The target is NAD(P)H-dependent glycerol-3-phosphate dehydrogenase from Actinomycetes, possibly a single domain of it.

Target sequence: MPARRYRRRVQRLAGGACKNIIALACGMAVGIGLGENTAAAIITRGLAEIIRLGTALGANGATLAGLAGVGDLVATCTSPRSRNRSFGERLGRGETLQSAGKACHVVEGVTSCESVLALASSYDVEMPLTDAVHRVCHKGLSVDEAITLLLGRRTKPE

Starting minibinder sequence: MSKKERKRQELINQILDTLEKAIKLAFRYKDNPKIKKILKEFFKNSKKAVEEKEDDLDDLDVLEEFVKNLKKSFKKAVKKIEEVLKQ

Here is the predicted structure of the unmutated complex.
């Protein structure tokens, strides 16, 4: 019982961080001028990452319950008001990390990437969307390169 | 990968495909209040269905029924959207 409750709590926290990261990635796609199909694919890839992480944590039912927030995530991604989305959008338009960071103040998607990746790595879970966002925010990867990686990821055999 | 794991992944992929279609419509019609309401209702009903089942979704028969109902709910949403667009 305590191990199951701990895993559900960790999953909820990671799911929230992942949703912030997805909103940032959606913003990047909007900022470089990509359409609804690309934005939807980015969100869907991110949801698949959340599911994989939750499955590895051993809580498949609770993993799918993490999808309960999809409507709110979509609302965030279709509105310019989110800090995560706005930050990503500025980067996609070509603003520097420094300039976009000053305009958006604290951006949770930027600060969450390393902890989410560390958790995923400890369970051998690949998180390509989170990795791409991390590399843009912390390792000098361009938004164009990040989007190319994410779209290429979508075409892998399934 | 076991047969059960493969079947579960197939069902999860069907969920993601259905949600992706709904998300595409949400972006396409983000400035249409009637369609936004229809999609908000679809996502709300999907949320309730997930929350009611929780750990029961580990059972493949329960998960398969959930997927069937999600697709049916989405088809109803699409019909309502088509009606709005014909006005």
């Amino acid at each position: 019982m305590p191990a199951r409750r701990y895993r559900r709590r960790v999953q909820r926290l990671a799911g929230g961080a992942c949703k912030n990261i997805i909103a940032l990635a959606c913003g990047m796609a909007v900022g470089i001028g990509l359409g609804e199909n690309t934005a939807a694919a980015i969100i869907t890839r991110g949801l698949a990452e959340i599911i994989r992480l939750g499955t590895a944590l051993g809580a498949n039912g609770a993993t799918l319950a993490g999808l309960a927030g999809v409507g709110d995530l979509v609302a965030t991604c279709t509105s310019p008001r989110s800090r995560n989305r706005s930050f990503g959008e500025r980067l996609g338009r070509g603003e520097t990390l420094q300039s976009a960071g000053k305009a958006c103040h604290v951006v949770e998607g930027v600060t969450s990437c390393e902890s989410v990746l560390a958790l995923a790595s400890s369970y051998d879970v690949e998180m390509p969307l989170t990795d791409a966002v991390h590399r843009v925010c912390h390792k000098g990867l361009s938004v164009d390169e990040a989007i190319t990686l994410l779209l290429g990821r979508r075409t892998k055999p399934e | 990968m076991s047969k059960k794991e493969r079947k579960r992944q197939e069902l999860i992929n069907q969920i993601l495909d259905t949600l992706e279609k709904a998300i595409k419509l949400a972006f396409r019609y983000k400035d249409n209040p009637k369609i936004k309401k229809i999609l908000k209702e679809f996502f709300k009903n999907s949320k309730k269905a997930v929350e009611e089942k929780e750990d029961d979704l580990d059972d493949l028969d329960v998960l398969e029924e959930f997927v069937k109902n999600l697709k049916k709910s989405f088809k109803k949403a699409v019909k309502k959207i088509e009606e709005v667009l014909k006005q």

All structures and binding outcomes here are computed predictions, not measurements.

Is E20H/R28W/D55E expected to increase the binder's affinity for the target? No; a decrease is expected. On the binder's first helix, H20 keeps the glutamate's contacts with target A40 and T44 and adds a hydrogen bond to T44. In a binder loop, E55 forms salt bridges with target R4 and R8, where aspartate reached only R4. But W28 gives up the arginine's salt bridge with target E36 and finds no lasting partner, which may outweigh those gains. The starting design remains the running best.

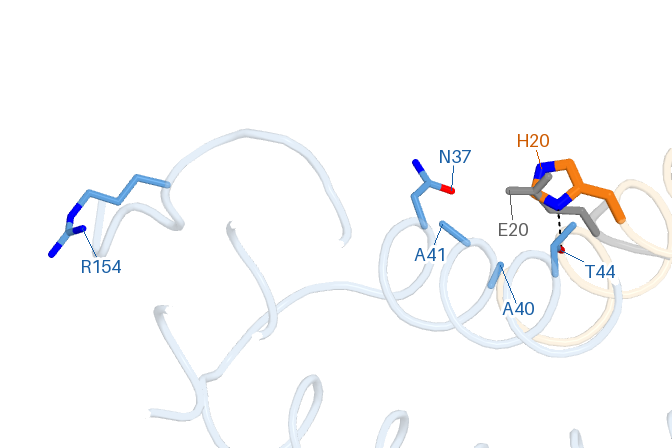
E20H beside target A40 and T44, with the old side chain in gray, the new one in orange and target residues in blue. Here and below, any dashes link polar atoms that lie close in one sampled model; some don't hold up in repeat predictions, and the text doesn't count them.

Is the predicted effect of A26G/F27M/K30Y on affinity enhancing, neutral or detrimental? Strongly detrimental. The ring of binder F27 lies against target C26, E36, A39, I43, C77 and T78, whereas methionine reaches only E36 and T78. Binder Y30 settles against target T78, but a flexible chain probably fills this broad site less well than a ring. Glycine at binder position 26 may also loosen the first helix.

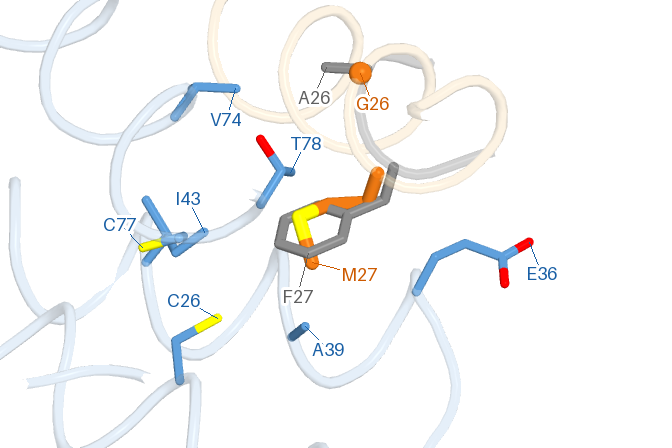
F27M and A26G near target C26, E36, I43, C77 and T78.

In modelled binding, is F43V/V50W/E51V an improvement or a regression over the running best? A large regression. All three mutations lie on the binder's second helix. V43 still meets target V70 and G71 but loses V74, while bulky W50 trades target A65 for A62, T63 and L67. Binder V51 makes no lasting contact. Several contacts on the first helix also disappear, suggesting that the reshaped surface seats the whole binder less well.

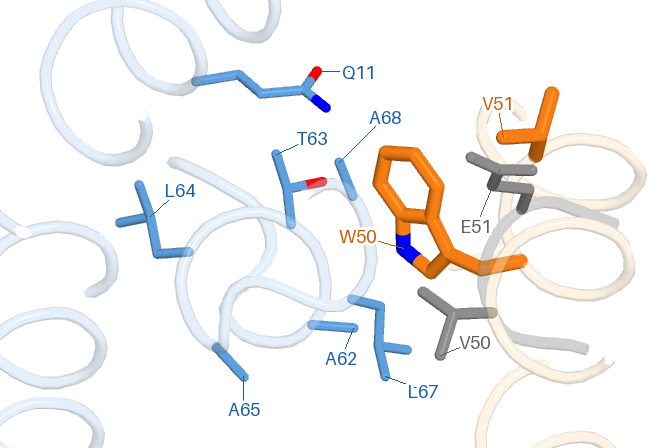
V50W and E51V near target A62, T63, A65, L67 and A68.

Is E5A/E20A/D55E a predicted improvement over the running best? No, it's a step backward. Binder position 5 stays clear of the target either way. A20 keeps target T44 but loses A40, and nearby binder residues L16 and K24 lose contacts too. Binder E55 rests against target R4 without the aspartate's salt bridge. Either of the last two mutations could account for the decline.

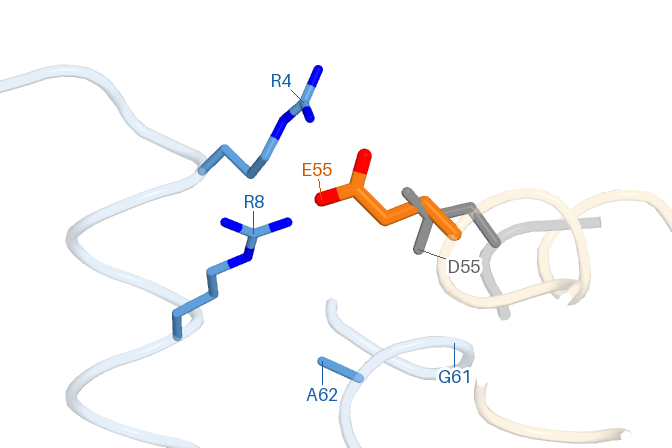
D55E with target R4, R8, G61 and A62.

Should L16N/E54H/D58L be expected to raise affinity? No; a large decrease is expected. The variant cannot be placed on the target with confidence, so only the old contacts offer clues. Binder L16 sits against target T44, L47, A48 and I51, a mostly hydrophobic patch that is likely a poor home for asparagine. Leucine at binder position 58 also lacks the carboxylate of D58, which hydrogen-bonds to the backbone of target G61. Binder E54 only grazes that glycine.

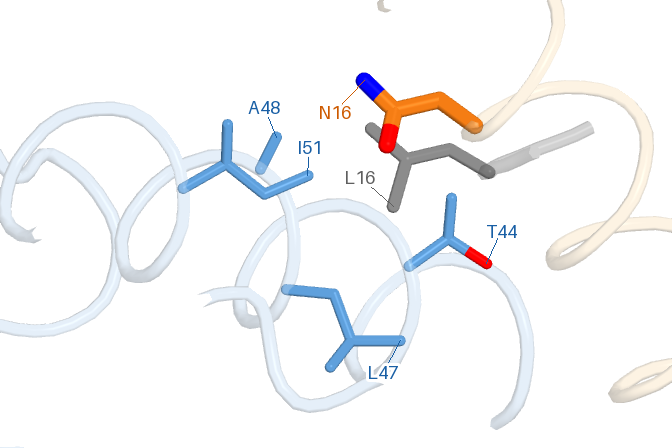
L16N with target T44, L47, A48 and I51.

Does E20A/A26S rate as enhancing, neutral or detrimental for computed affinity? Detrimental. Binder S26 only brushes target V74 and T78, just as alanine does. A20 again loses target A40, while binder L16 slips off target T44 and binder K24 off target N37. The recurring losses suggest that the longer glutamate helps seat this stretch of helix, although this step does not separate the two mutations.

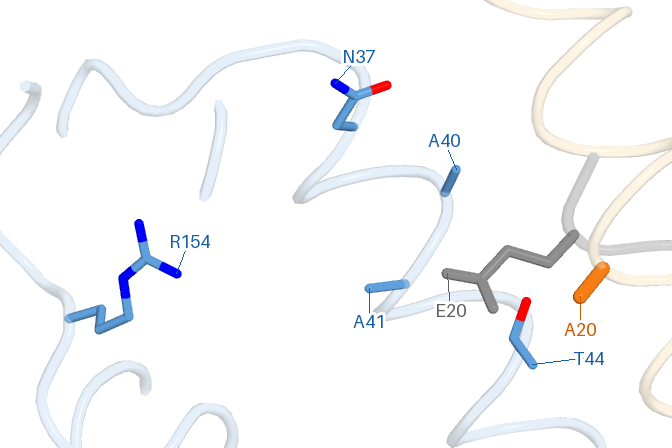
E20A near target N37, A40 and T44.

Is I23F/F27S modelled as an improvement or a regression in binding? A severe regression. No reliable bound arrangement emerges. In the running best, binder I23 fits against target A40, I43 and V74, one helical turn from F27. Phenylalanine may crowd that spot, while serine removes the ring next door. Together they probably disrupt the hydrophobic center of the interface.

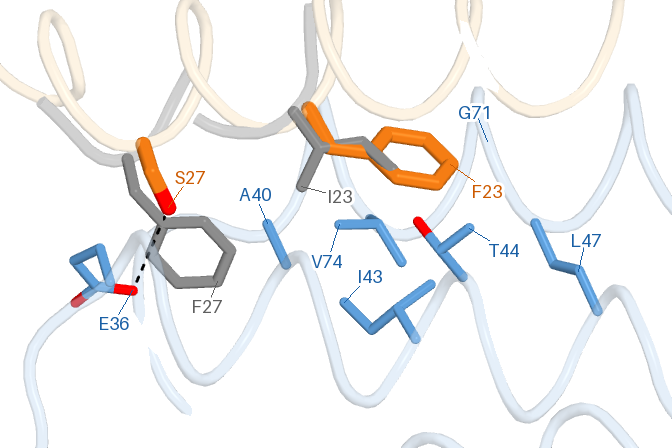
I23F and F27S near target E36, A40, I43 and V74.

Does L16D/K30A improve on the running best in predicted binding? No, it's a long step backward. Binder D16 loses the leucine's whole patch of target T44, L47, A48 and I51, and binder I12 comes away from target I51 as well. Binder A30 gives up only a glancing touch on target T78. The likelier cause is the aspartate, since a charge is costly to bury against nonpolar side chains.

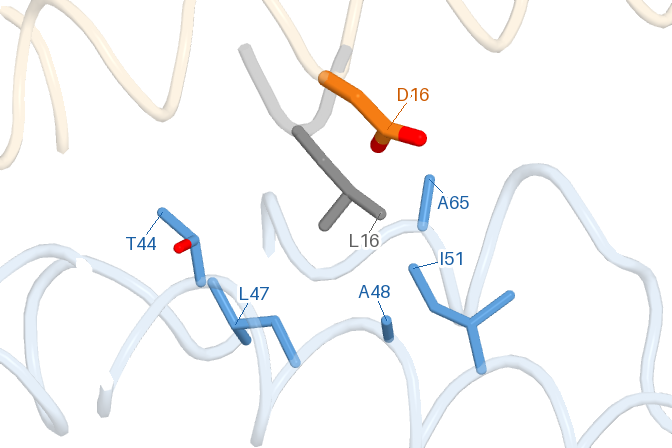
L16D with target T44, L47, A48 and I51.

Is M1P/K47E expected to increase affinity for the target? Yes, an increase is expected. Binder position 1 has no lasting target contact before or after. On the second helix, binder K47 only leans on target A68, but E47 lies against G69 and V70 and hydrogen-bonds to the backbone of G69, V70 and G71. Here a target loop turns into a helix, and the free backbone NH groups at a helix's start are natural partners for a carboxylate. That probably explains the gain, though the proline is not tested separately. Both mutations are carried forward in the new running best.

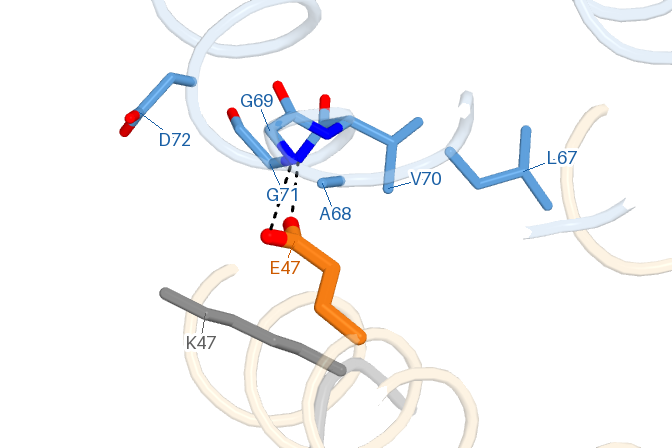
K47E with target A68, G69, V70 and G71.

How does L16Y/A26K affect predicted affinity: is it enhancing, neutral or detrimental? Detrimental. Binder Y16 keeps target T44, A48 and I51 but loses L47, while binder K26 now reaches target V74 and T78. Meanwhile binder F27 loses target C77, and binder E47 loses its hydrogen bond to target G69. The larger side chains may be nudging established contacts out of place.

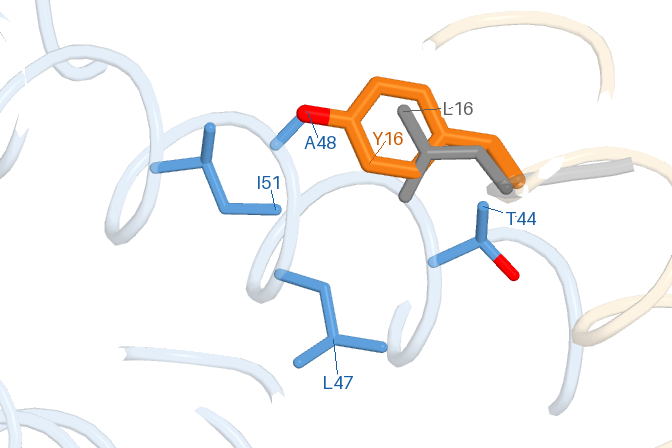
L16Y with target T44, L47, A48 and I51.

Is L16I/E47W an improvement or a regression in computed binding? A large regression. Binder W47 forfeits all of the glutamate's backbone hydrogen bonds and merely skims target L67 and G69. Binder I16 holds target A48 and I51 but loses T44 and L47. Isoleucine is as hydrophobic as leucine but branches closer to the backbone, so shape appears to matter in this patch too.

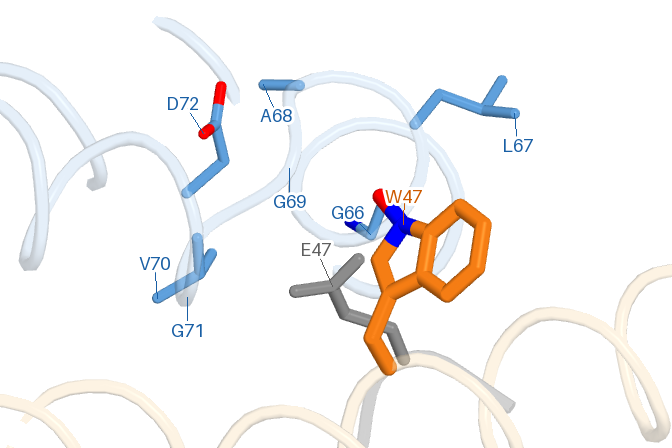
E47W with target L67, G69, V70 and G71.

Is E20D/E47Q/L63Q predicted to bind better than the running best? No, it falls far behind. The binder shifts on the target. Although similar in size to glutamate, binder Q47 makes none of its backbone hydrogen bonds and rests on target A68, suggesting that the negative charge matters. Binder D20 adds a hydrogen bond to target T44, but binder L16 loses that residue. On the third helix, binder Q63 gives up the leucine's faint contact with target L64.

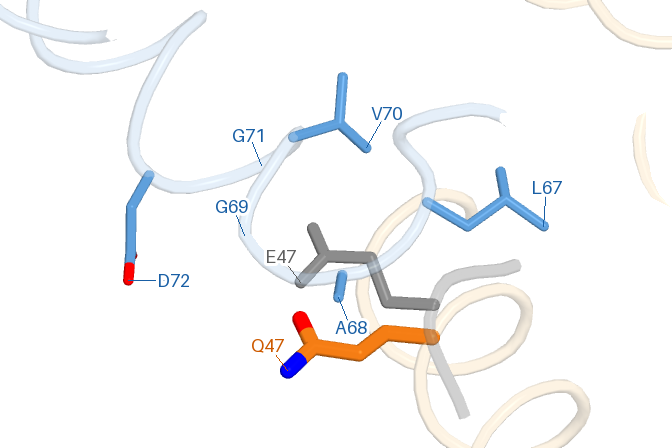
E47Q with target A68, G69, V70 and G71.

Is an increase in affinity expected from E20A/E54L/L63Q? No; a large decrease is expected. Binder A20 still meets target T44, though binder L16 once more loses it. Binder positions 54 and 63 only exchange faint contacts, with L54 near target Q11 and Q63 near target N60. These small changes do not explain so large a decline.

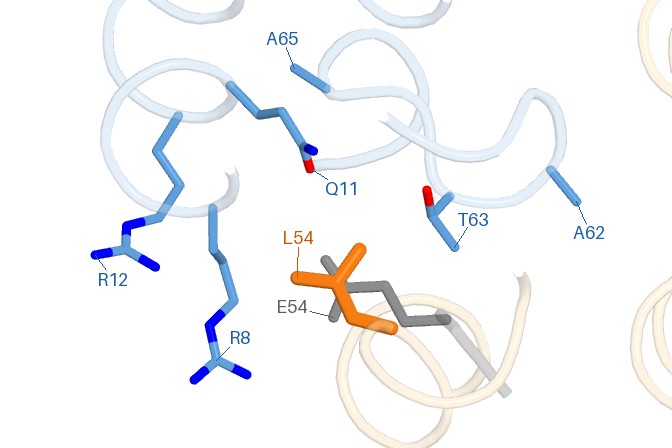
E54L near target R8, Q11 and A62.

Would E20D/F27I/D58E be classed as enhancing, neutral or detrimental for modelled affinity? Strongly detrimental. The variant has no dependable placement on the target. Two mutations keep their charge but change their reach, at binder position 20 by target T44 and at position 58 by target G61 and A62. The third removes the F27 ring, and isoleucine probably cannot span its site despite being hydrophobic.

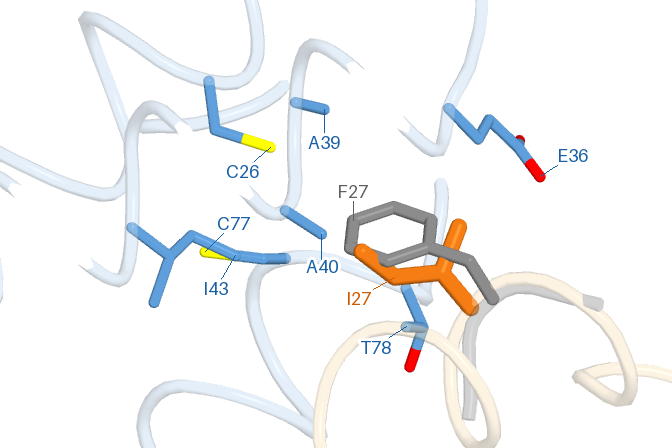
F27I laid onto the earlier design's pose, with target C26, E36, A39, I43, C77 and T78.

Is A26S/S46F/D55E a predicted improvement or regression over the running best? An improvement. On the binder's second helix, S46 makes no lasting contact, whereas F46 lies against target L67 and V70, adding hydrophobic contact right beside binder E47. Binder S26 still only brushes target V74 and T78, and binder E55 keeps the salt bridges to target R4 and R8 that D55 makes in the running best. A26S and D55E both appear in earlier losing variants, so F46 is the likeliest contributor, though it is not isolated. All three are carried forward in the new running best.

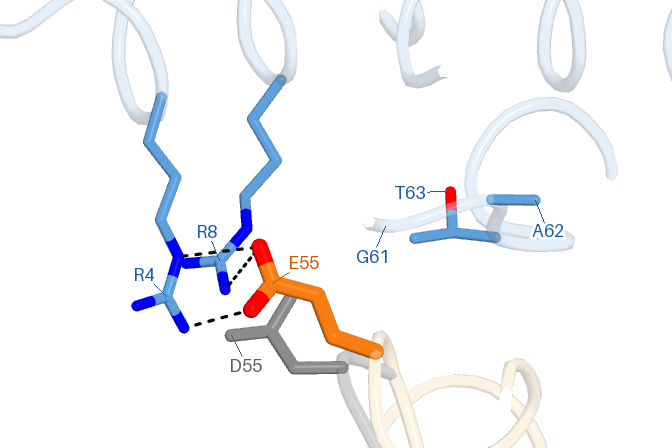
D55E with target R4, R8, G61 and A62.

Does R8L/F27V/F43Y improve on the running best in computed binding? No, it's a major step backward. No trustworthy complex is predicted. Binder R8 has no lasting target contact to lose, but the other mutations alter two aromatic contacts. Valine is probably too small for the site of binder F27, and tyrosine brings a polar hydroxyl to where binder F43 meets target G71 and V74.

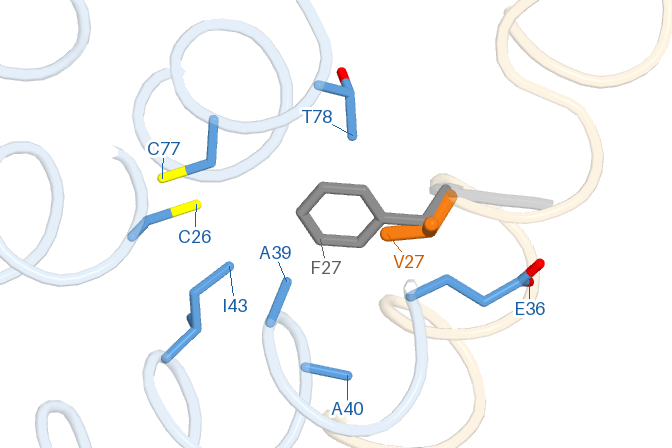
F27V laid onto the earlier design's pose, with target C26, E36, A39, I43, C77 and T78.

Is E20N/F27Y expected to increase affinity? No; a decrease is expected. Binder Y27 keeps most of the phenylalanine's contacts, trades target C26 for A40 and hydrogen-bonds to the backbone of target C77. Binder N20 hydrogen-bonds to target T44 but loses A40, and binder R28 loses a backbone hydrogen bond with target E36. The decline is milder than in variants without a ring at position 27, but the new hydrogen bonds bring no net gain.

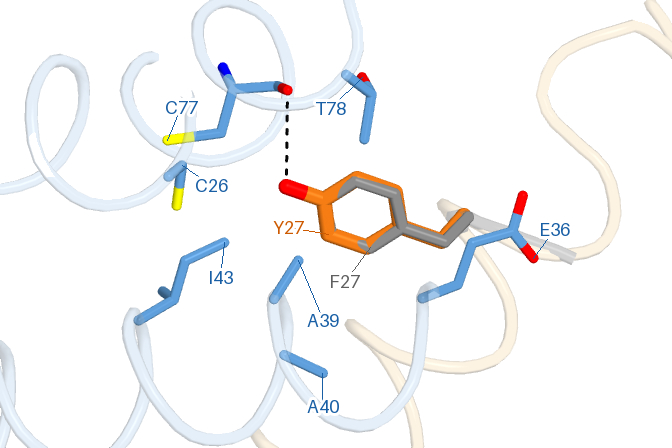
F27Y with target C26, E36, A40, I43, C77 and T78.

The best design overall carries M1P/A26S/S46F/K47E/D55E. It is predicted to bind better than the starting design, and its interface is modelled with confidence.

Final sequence: PSKKERKRQELINQILDTLEKAIKLSFRYKDNPKIKKILKEFFKNFEKAVEEKEEDLDDLDVLEEFVKNLKKSFKKAVKKIEEVLKQ

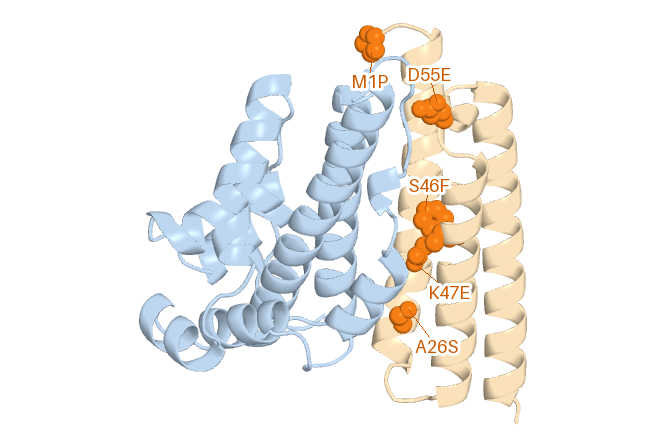
The whole final complex, with the target in pale blue, the binder in pale orange and side chains that differ from the start as orange spheres.

What does this target want from a binder? The predictions favor a well-fitted hydrophobic face on the binder's first helix: L16 against target T44, L47, A48 and I51, I23 against A40, I43 and V74, and F27 across the site that includes C26, I43, C77 and T78. On the second helix they favor phenylalanines at binder positions 43 and 46, covering target L67, V70, G71 and V74, and a glutamate at position 47 to meet the target backbone from G69 to G71. Around the edge, the favored design keeps binder E20 by target T44, binder R28 by target E36, an acidic residue at position 55 for target R4 and R8, and binder D58 by target G61.

The predictions argue against polar, charged or differently shaped residues at binder position 16, losing the ring at 27, and removing the carboxylate at 47. Every variant that replaces binder E20 also fares worse, even with an added hydrogen bond. Because mutations always come in groups, these preferences are inferences, strongest where the same pattern recurs.